Scientist: The target is a polyketide cyclase/dehydrase/lipid transport protein from Streptomycetaceae, possibly one domain of it. The binder is an 89-residue minibinder.
Target sequence: MTVVAFSLVSALTQSGVMEVLTDFSAGRPAAWPGIDADHFQVHGQGDGWAEVTEGTAAAWERARYDWEPGGDRVTITTLDSKLFGPGGGWVFQLTPQGERTLVEVQLTRTPGTLKQKLLASLLPVVGPSQLRKSFAGPLKSHP
Starting binder sequence: VSRIDKLKAALRKQFSAAMEKFLPRGGRNLREVFEEFDRERREVRRELLELKESFGPSDDEEDDAFDEVLEFIDDMFDEFEDAYRRDNR
Where does the binder sit?

Colleague: Mostly on a long target helix running from Leu114 to Ser134, with loop residues such as Ala58, Ala59 and Leu83 alongside. That helix offers a greasy stripe (Leu114, Leu118, Leu119, Leu122, Val125) flanked by lysines 115, 117 and 133. The binder covers it with three helices. Structures and verdicts here are all computed; nobody has measured affinity.

Scientist: What do Leu11 to Ser and Glu62 to Tyr do to binding? On the binder's first helix, Leu11 packs against the target's Leu118 and Ser121. On its third, Glu62 hydrogen-bonds Ser129 and Gln130 and forms a salt bridge with Lys133.

Colleague: They are predicted to weaken it badly, so the starting design stands. The model can't place the new side chains reliably. Probably the pair gives up grease and negative charge where the target offers matching partners, but their shares can't be separated.

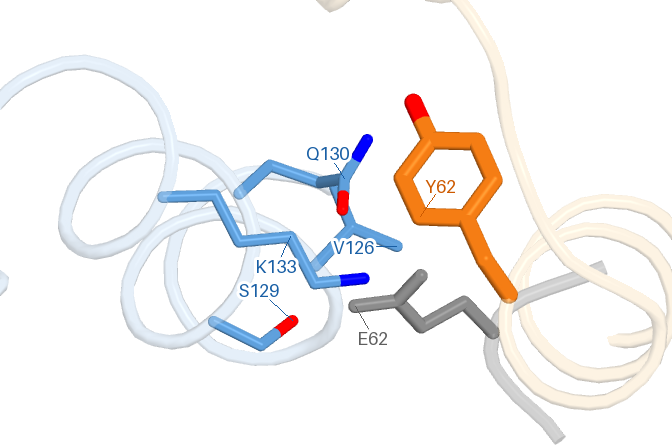
Close-up of the binder's Glu62 to Tyr, old side chain gray and new one orange, with the target's Val126, Ser129, Gln130 and Lys133 in blue. Only one of the repeated predictions is pictured each time, with dashes for its possible hydrogen bonds; the text goes by what most predictions agree on, which may be fewer bonds.

Scientist: Do Leu7 to Val and Glu43 to Lys improve complementarity with the target? Leu7, on the first helix, packs on the target's Ser121; Glu43, on the second, forms a salt bridge with Lys115.

Colleague: No, binding is predicted to worsen, and the starting design stays. The new contacts can't be modelled with confidence. A likely factor is charge: Lys43 would face the target's Lys115, like against like.

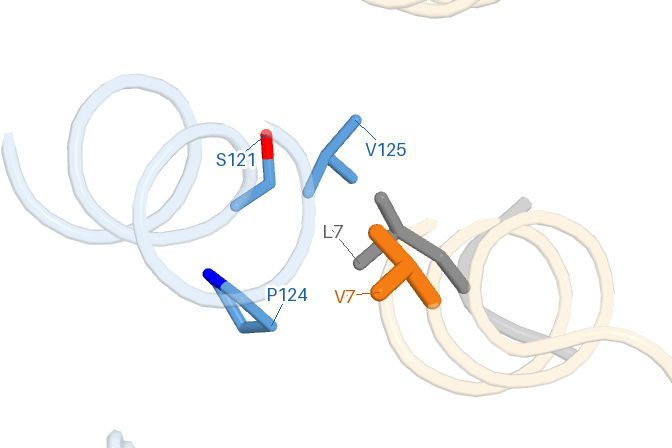
Close-up of the binder's Leu7 to Val with the target's Ser121, Pro124 and Val125.

Scientist: Do Phe55 to Leu and Glu62 to Val weaken or strengthen binding? Phe55, at the end of the second helix, packs on the target's Val126 and Gln130. Glu62 still has its polar contacts and its Lys133 salt bridge.

Colleague: Weaken, by the prediction; this candidate is dropped. Its interface isn't modelled clearly either. Valine can't pair with Lys133's charge, which may matter, but this candidate doesn't tell us how Leu55 behaves by itself.

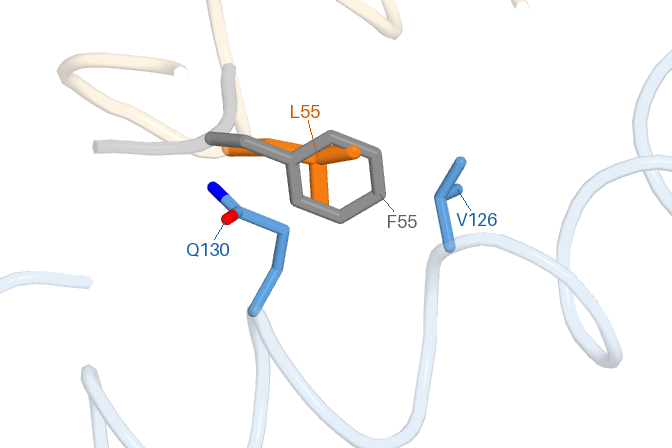
Close-up of the binder's Phe55 to Leu with the target's Val126 and Gln130.

Scientist: What happens to affinity when Glu47 to Ser is introduced alone? Glu47, mid second helix, packs on the target's Lys115 and Leu119 and forms a salt bridge with Lys115.

Colleague: Predicted affinity rises, and this becomes the best design so far. Ser47 keeps the packing but loses the salt bridge, and the binder's Phe77 loses Leu118. The contacts don't explain the gain; perhaps a smaller side chain simply fits more easily.

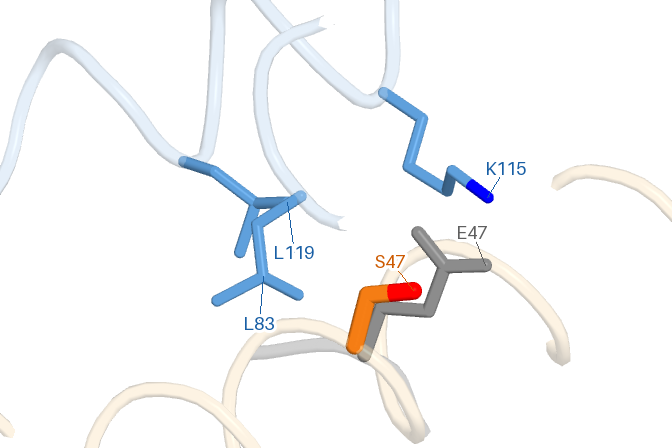
Close-up of the binder's Glu47 to Ser with the target's Leu83, Lys115 and Leu119.

Scientist: Any binding penalty from Leu7 to Val with Ser54 to Gln? Leu7 now packs on the target's Ser121 and Val125; Ser54, late in the second helix, only comes near Ala59.

Colleague: Yes, a predicted penalty, so neither is kept. Gln54 gains a hydrogen bond to Thr56 and packing on Ala58 and Ala59. But Val7 loses Ser121, Phe15 loses Leu114, and Leu51 loses Leu83 and Phe84. The lost greasy packing may outweigh the polar gain.

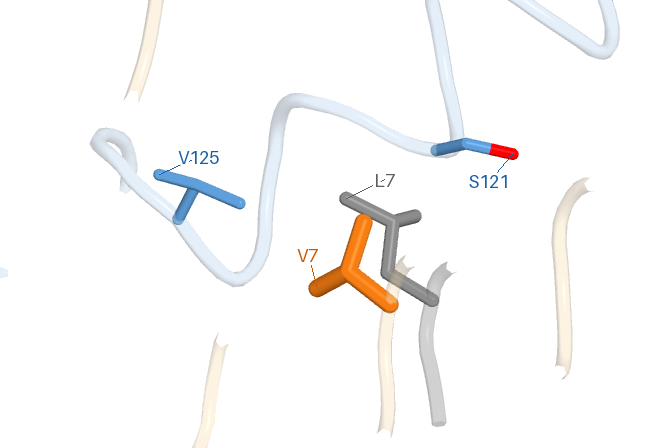
Close-up of the binder's Leu7 to Val with the target's Ser121 and Val125.

Scientist: Is Lys6 to Arg something I'd regret ordering, binding-wise? Lys6, on the first helix, has no steady target contact.

Colleague: Not really; binding is predicted to be about the same, and the best design so far is unchanged. Arg6 makes no steady contact either, and it keeps the positive charge, which probably explains the flat result. Gln14 does lose its packing on the target's Lys117.

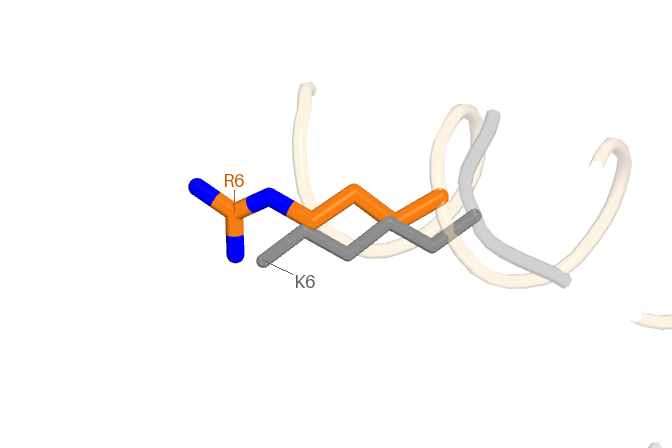
Close-up of the binder's Lys6 to Arg, with no target residue close enough to be drawn.

Scientist: What does a four-part candidate do: Phe15 to Val, Glu40 to Tyr, Glu43 to Gln and Leu48 to Ile? Phe15 packs on the target's Leu114, and Leu48 on Leu119 and Leu122. Glu40 and Glu43 sit loosely near Lys115.

Colleague: It is predicted to weaken binding severely, and it goes no further. No new contact is modelled reliably. Two acids near a lysine disappear and an aromatic shrinks, so lost charge and bulk are plausible causes, but none can be singled out.

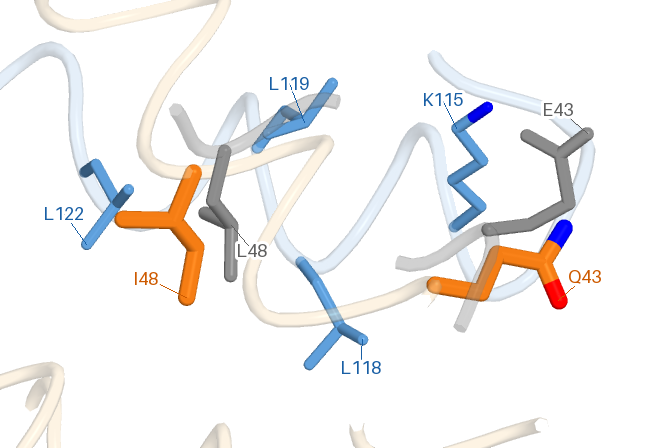
Close-up of the binder's Leu48 to Ile and Glu43 to Gln with the target's Lys115, Leu118, Leu119 and Leu122.

Scientist: Do Leu11 to Met, Glu53 to Ala, Ser54 to Gln and Asn88 to Phe improve complementarity? Leu11 packs on the target's Leu118 and Ser121, and Ser54 lies near Ala59. Glu53 and Asn88, the latter near the binder's tail, touch nothing steadily.

Colleague: Yes, binding is predicted to improve, and all four carry forward. Met11 keeps both contacts. Gln54 hydrogen-bonds Thr56 and packs on Ala58, while Arg3's side chain gains a hydrogen bond to Pro124's backbone. The added polar contacts may help, though no single replacement earns the credit.

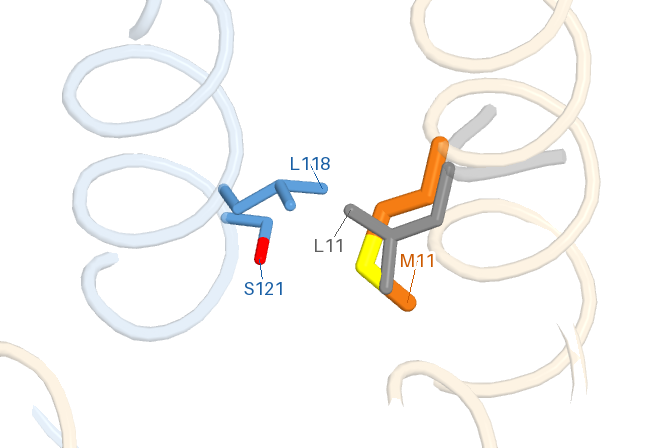
Close-up of the binder's Leu11 to Met with the target's Leu118 and Ser121.

Scientist: Do Leu51 to Asn and Phe77 to Glu weaken or strengthen binding? Leu51, in the second helix, packs on the target's Leu119; Phe77, in the third, hovers near Leu114 and Leu118.

Colleague: They weaken it, according to the prediction, and are set aside. Asn51 hydrogen-bonds Ala58's backbone and packs on Leu83, but leaves Leu119. Glu77 touches nothing steadily, and Phe15 loses Leu114. Polar groups probably suit this greasy stretch poorly.

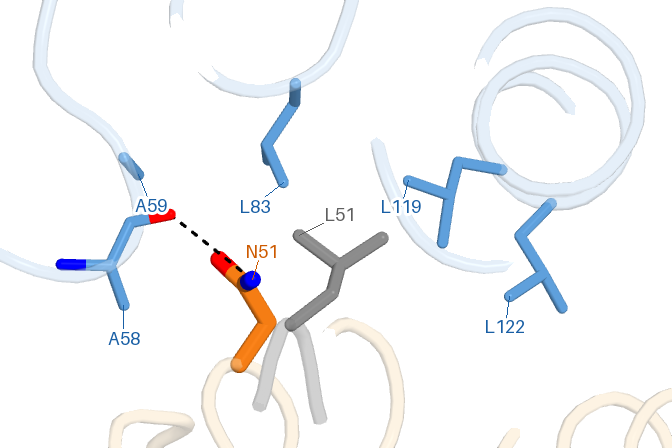
Close-up of the binder's Leu51 to Asn with the target's Ala58, Ala59, Leu83, Leu119 and Leu122.

Scientist: What happens to affinity with Phe15 to Trp and Leu51 to Ala? Phe15 packs on the target's Leu114, Leu51 on Leu119.

Colleague: Predicted affinity falls steeply, and the best design so far holds. The new side chains have no dependable placement. Alanine is probably too small to fill Leu51's place, while tryptophan's part remains unknown.

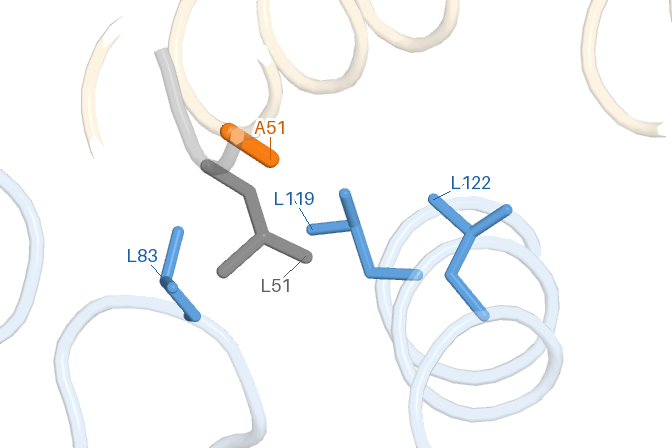
Close-up of the binder's Leu51 to Ala with the target's Leu83, Leu119 and Leu122.

Scientist: Any binding penalty from Glu62 to Gln alone? Glu62 hydrogen-bonds the target's Ser129 and Gln130 and pairs with Lys133.

Colleague: Yes, a predicted penalty, so Glu62 stays. Gln62 keeps both hydrogen bonds but loses the salt bridge, and backbone hydrogen bonds from Gly56 and Pro57 go too. With size nearly unchanged, the missing negative charge is the likeliest reason.

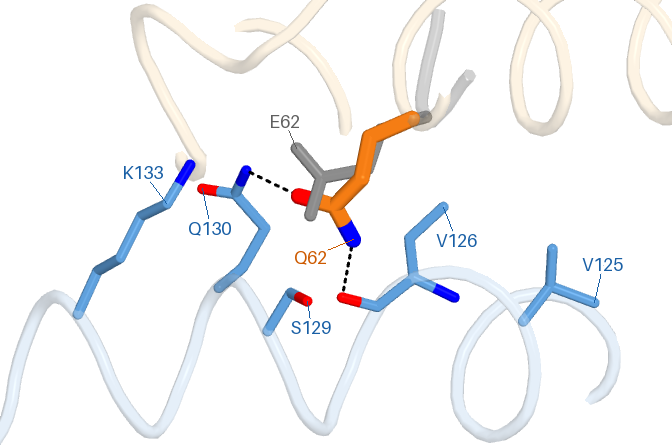
Close-up of the binder's Glu62 to Gln with the target's Val125, Val126, Ser129, Gln130 and Lys133.

Scientist: Would I regret ordering Leu7 to Val with Ala10 to Gly? Leu7 packs on the target's Ser121 and Val125; Ala10, also on the first helix, has no steady contact.

Colleague: No, it is predicted to improve binding, and both are carried forward. Val7 keeps both contacts and Gly10 still makes none, so the contacts don't explain the gain.

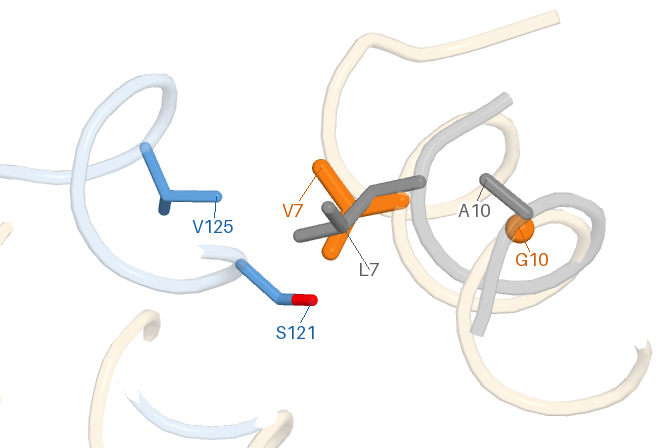
Close-up of the binder's Leu7 to Val and Ala10 to Gly with the target's Ser121 and Val125.

Scientist: What do Met11 to Gly and Glu40 to Asp do to binding? Met11 packs on the target's Leu118 and Ser121; Glu40 lies near Leu114 and Lys115.

Colleague: The prediction is a large loss, so both are rejected. The interface can't be modelled confidently. Glycine has no side chain to cover Leu118, a probable cause, though Asp40 isn't tested separately.

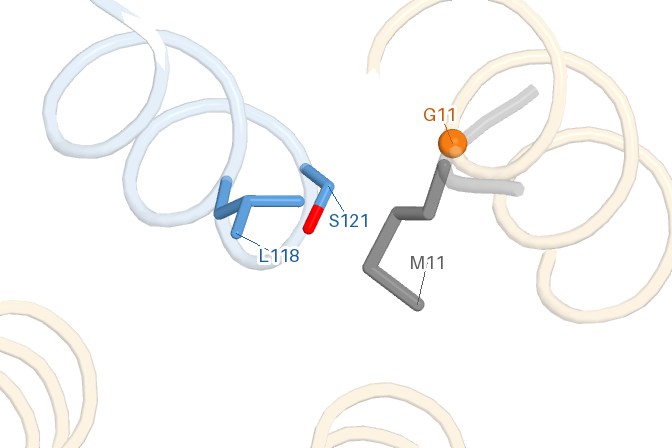
Close-up of the binder's Met11 to Gly with the target's Leu118 and Ser121.

Scientist: Do Arg3 to Lys and Ala65 to Ile improve complementarity? Arg3's side chain hydrogen-bonds the target's Pro124 backbone; Ala65, on the third helix, sits near Val125 and Val126.

Colleague: No, binding is predicted to worsen, and neither is kept. Lys3 and Ile65 both pack on Val125, but Arg3's hydrogen bond goes, Leu48 loses Leu122, and Leu51 loses Leu119 and Leu122. The bulkier Ile65 may disturb that packing.

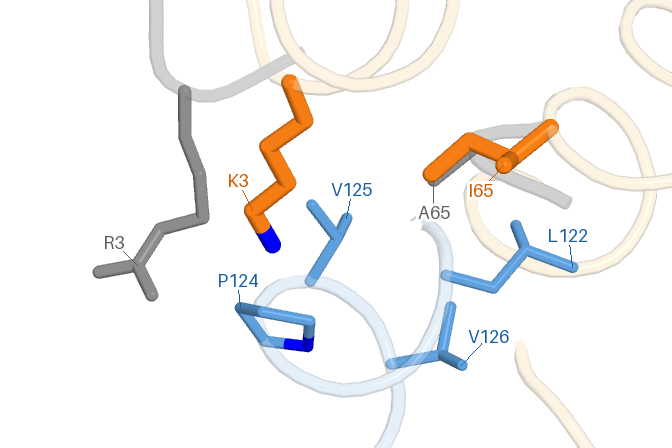
Close-up of the binder's Arg3 to Lys and Ala65 to Ile with the target's Leu122, Pro124, Val125 and Val126.

Scientist: Do Val7 to Met, Phe15 to Ala, Glu40 to Asp and Leu51 to Val weaken or strengthen binding? Val7 packs on the target's Ser121 and Val125, Phe15 on Leu114, and Leu51 on Leu119 and Leu122. Glu40 is near Leu114 and Lys115.

Colleague: They weaken it greatly, by the prediction, so the best design so far remains. Met7 even adds Leu122, but Ala15 and Asp40 touch nothing steadily, and Val51 reaches only Leu83. Smaller side chains at 15 and 51 probably leave the leucines uncovered.

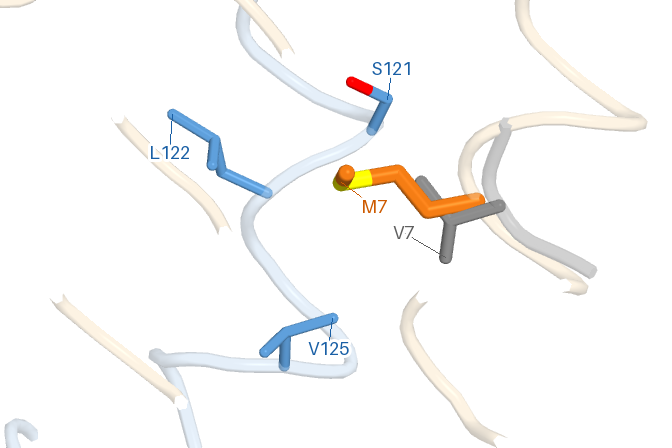
Close-up of the binder's Val7 to Met with the target's Ser121, Leu122 and Val125.

Scientist: What happens to affinity with Glu50 to Leu and Glu62 to Tyr? Glu50, on the second helix, lies near the target's Ala58; Glu62 has its hydrogen bonds and Lys133 salt bridge.

Colleague: Predicted affinity drops sharply, and neither is adopted. Leu50 packs on Ala58 and Tyr62 on Val126 and Gln130, but the salt bridge and several backbone hydrogen bonds vanish. Tyrosine's lack of negative charge is a likely contributor.

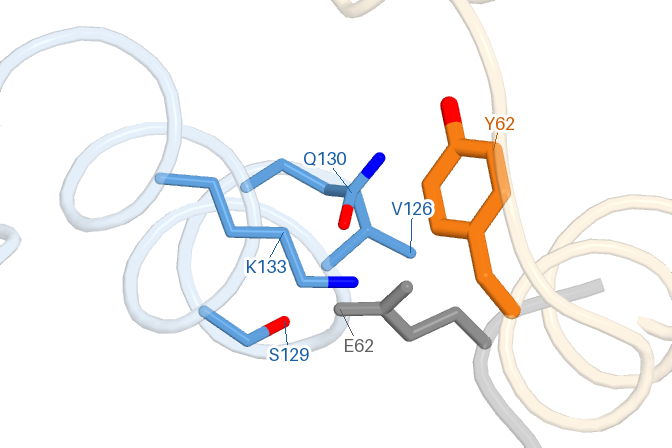
Close-up of the binder's Glu62 to Tyr with the target's Val126, Ser129, Gln130 and Lys133.

Scientist: Any binding penalty from Glu40 to Met and Ser47 to Tyr? Glu40 lies near the target's Leu114 and Lys115; Ser47 packs on Lys115 and Leu119.

Colleague: Yes, a heavy one is predicted, so Glu40 and Ser47 stay. The new side chains aren't placed with confidence. Tyrosine may be too bulky where serine fits, but Met40 could share the blame.

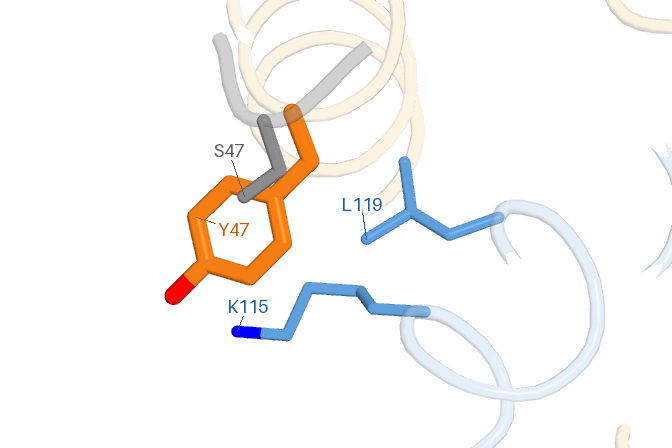
Close-up of the binder's Ser47 to Tyr with the target's Lys115 and Leu119.

Scientist: Would I regret ordering Gln14 to Asn with Phe55 to Leu? Gln14, on the first helix, packs on the target's Lys117; Phe55 packs on Val126 and Gln130.

Colleague: No, binding is predicted to improve, and both carry forward. Asn14 keeps Lys117. Leu55 packs on Gln130 and Leu131, and its backbone hydrogen-bonds Ser134. Leucine's smaller size may allow that shift, though the two replacements aren't separated.

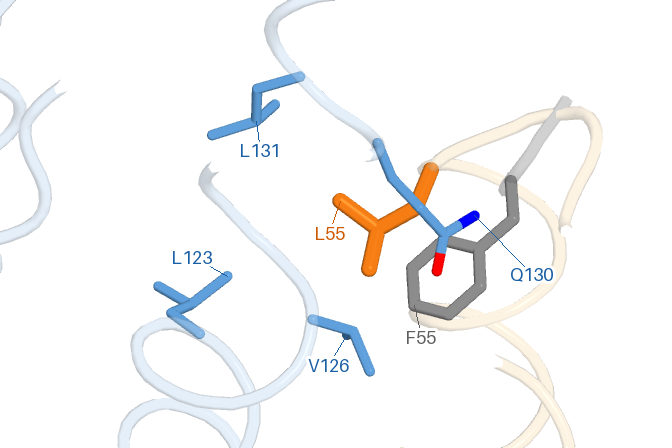
Close-up of the binder's Phe55 to Leu with the target's Leu123, Val126, Gln130 and Leu131.

Scientist: What do Leu23 to Phe and Glu40 to Ile do to binding? Leu23, in the loop after the first helix, has no steady contact; Glu40 lies near the target's Leu114 and Lys115.

Colleague: They are predicted to strengthen it, and both are kept. Neither new side chain touches the target steadily. Instead, Met19 packs on Leu114, Leu48 regains Leu122, and Ser47 hydrogen-bonds Lys115. Why these changes bring that about isn't clear from the contacts.

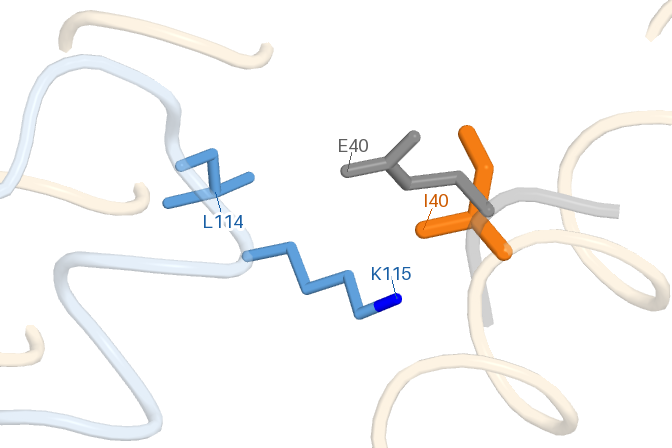
Close-up of the binder's Glu40 to Ile with the target's Leu114 and Lys115.

Scientist: So which design finishes on top?

Colleague: That last one, predicted to be far better than the start. It carries Val7, Gly10, Met11, Asn14, Phe23, Ile40, Ser47, Ala53, Gln54, Leu55 and Phe88.
Final binder sequence: VSRIDKVKAGMRKNFSAAMEKFFPRGGRNLREVFEEFDRIRREVRRSLLELKAQLGPSDDEEDDAFDEVLEFIDDMFDEFEDAYRRDFR

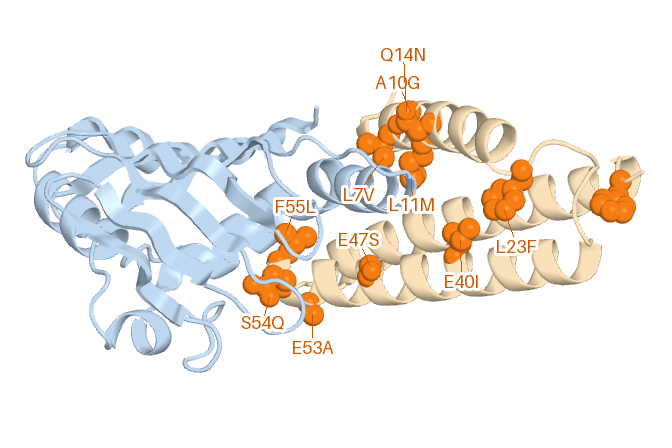
The whole final complex, target pale blue and binder pale orange, with the side chains that differ from the start as orange spheres.

Scientist: What does this target want from a binder?

Colleague: The predictions favor a greasy core flanked by well-placed charge. Keep leucine at 51, over the target's Leu119 and Leu122: asparagine, alanine and valine all sit in losing candidates, though always with partners. Phe15, over Leu114, has the same kind of support. At 11, leucine or methionine serves; serine and glycine appear only in losers.

Keep glutamate at 62, facing Lys133. That is the firmest lesson, since glutamine alone costs binding. Glu43, opposite Lys115, looks worth keeping, with less certainty. Yet a salt bridge isn't always worth its place: at 47, serine alone beats glutamate, and tyrosine appears only in a loser.

Polar reach helps at the edge, where Gln54 meets Thr56, but its value depends on company, as do Val7 and Leu55: each appears in both losing and winning candidates. Position 40 is unsettled, with isoleucine winning only alongside Phe23.

Avoid polar or undersized side chains over the leucines, added positive charge near the target's lysines, and loss of the acid at 62.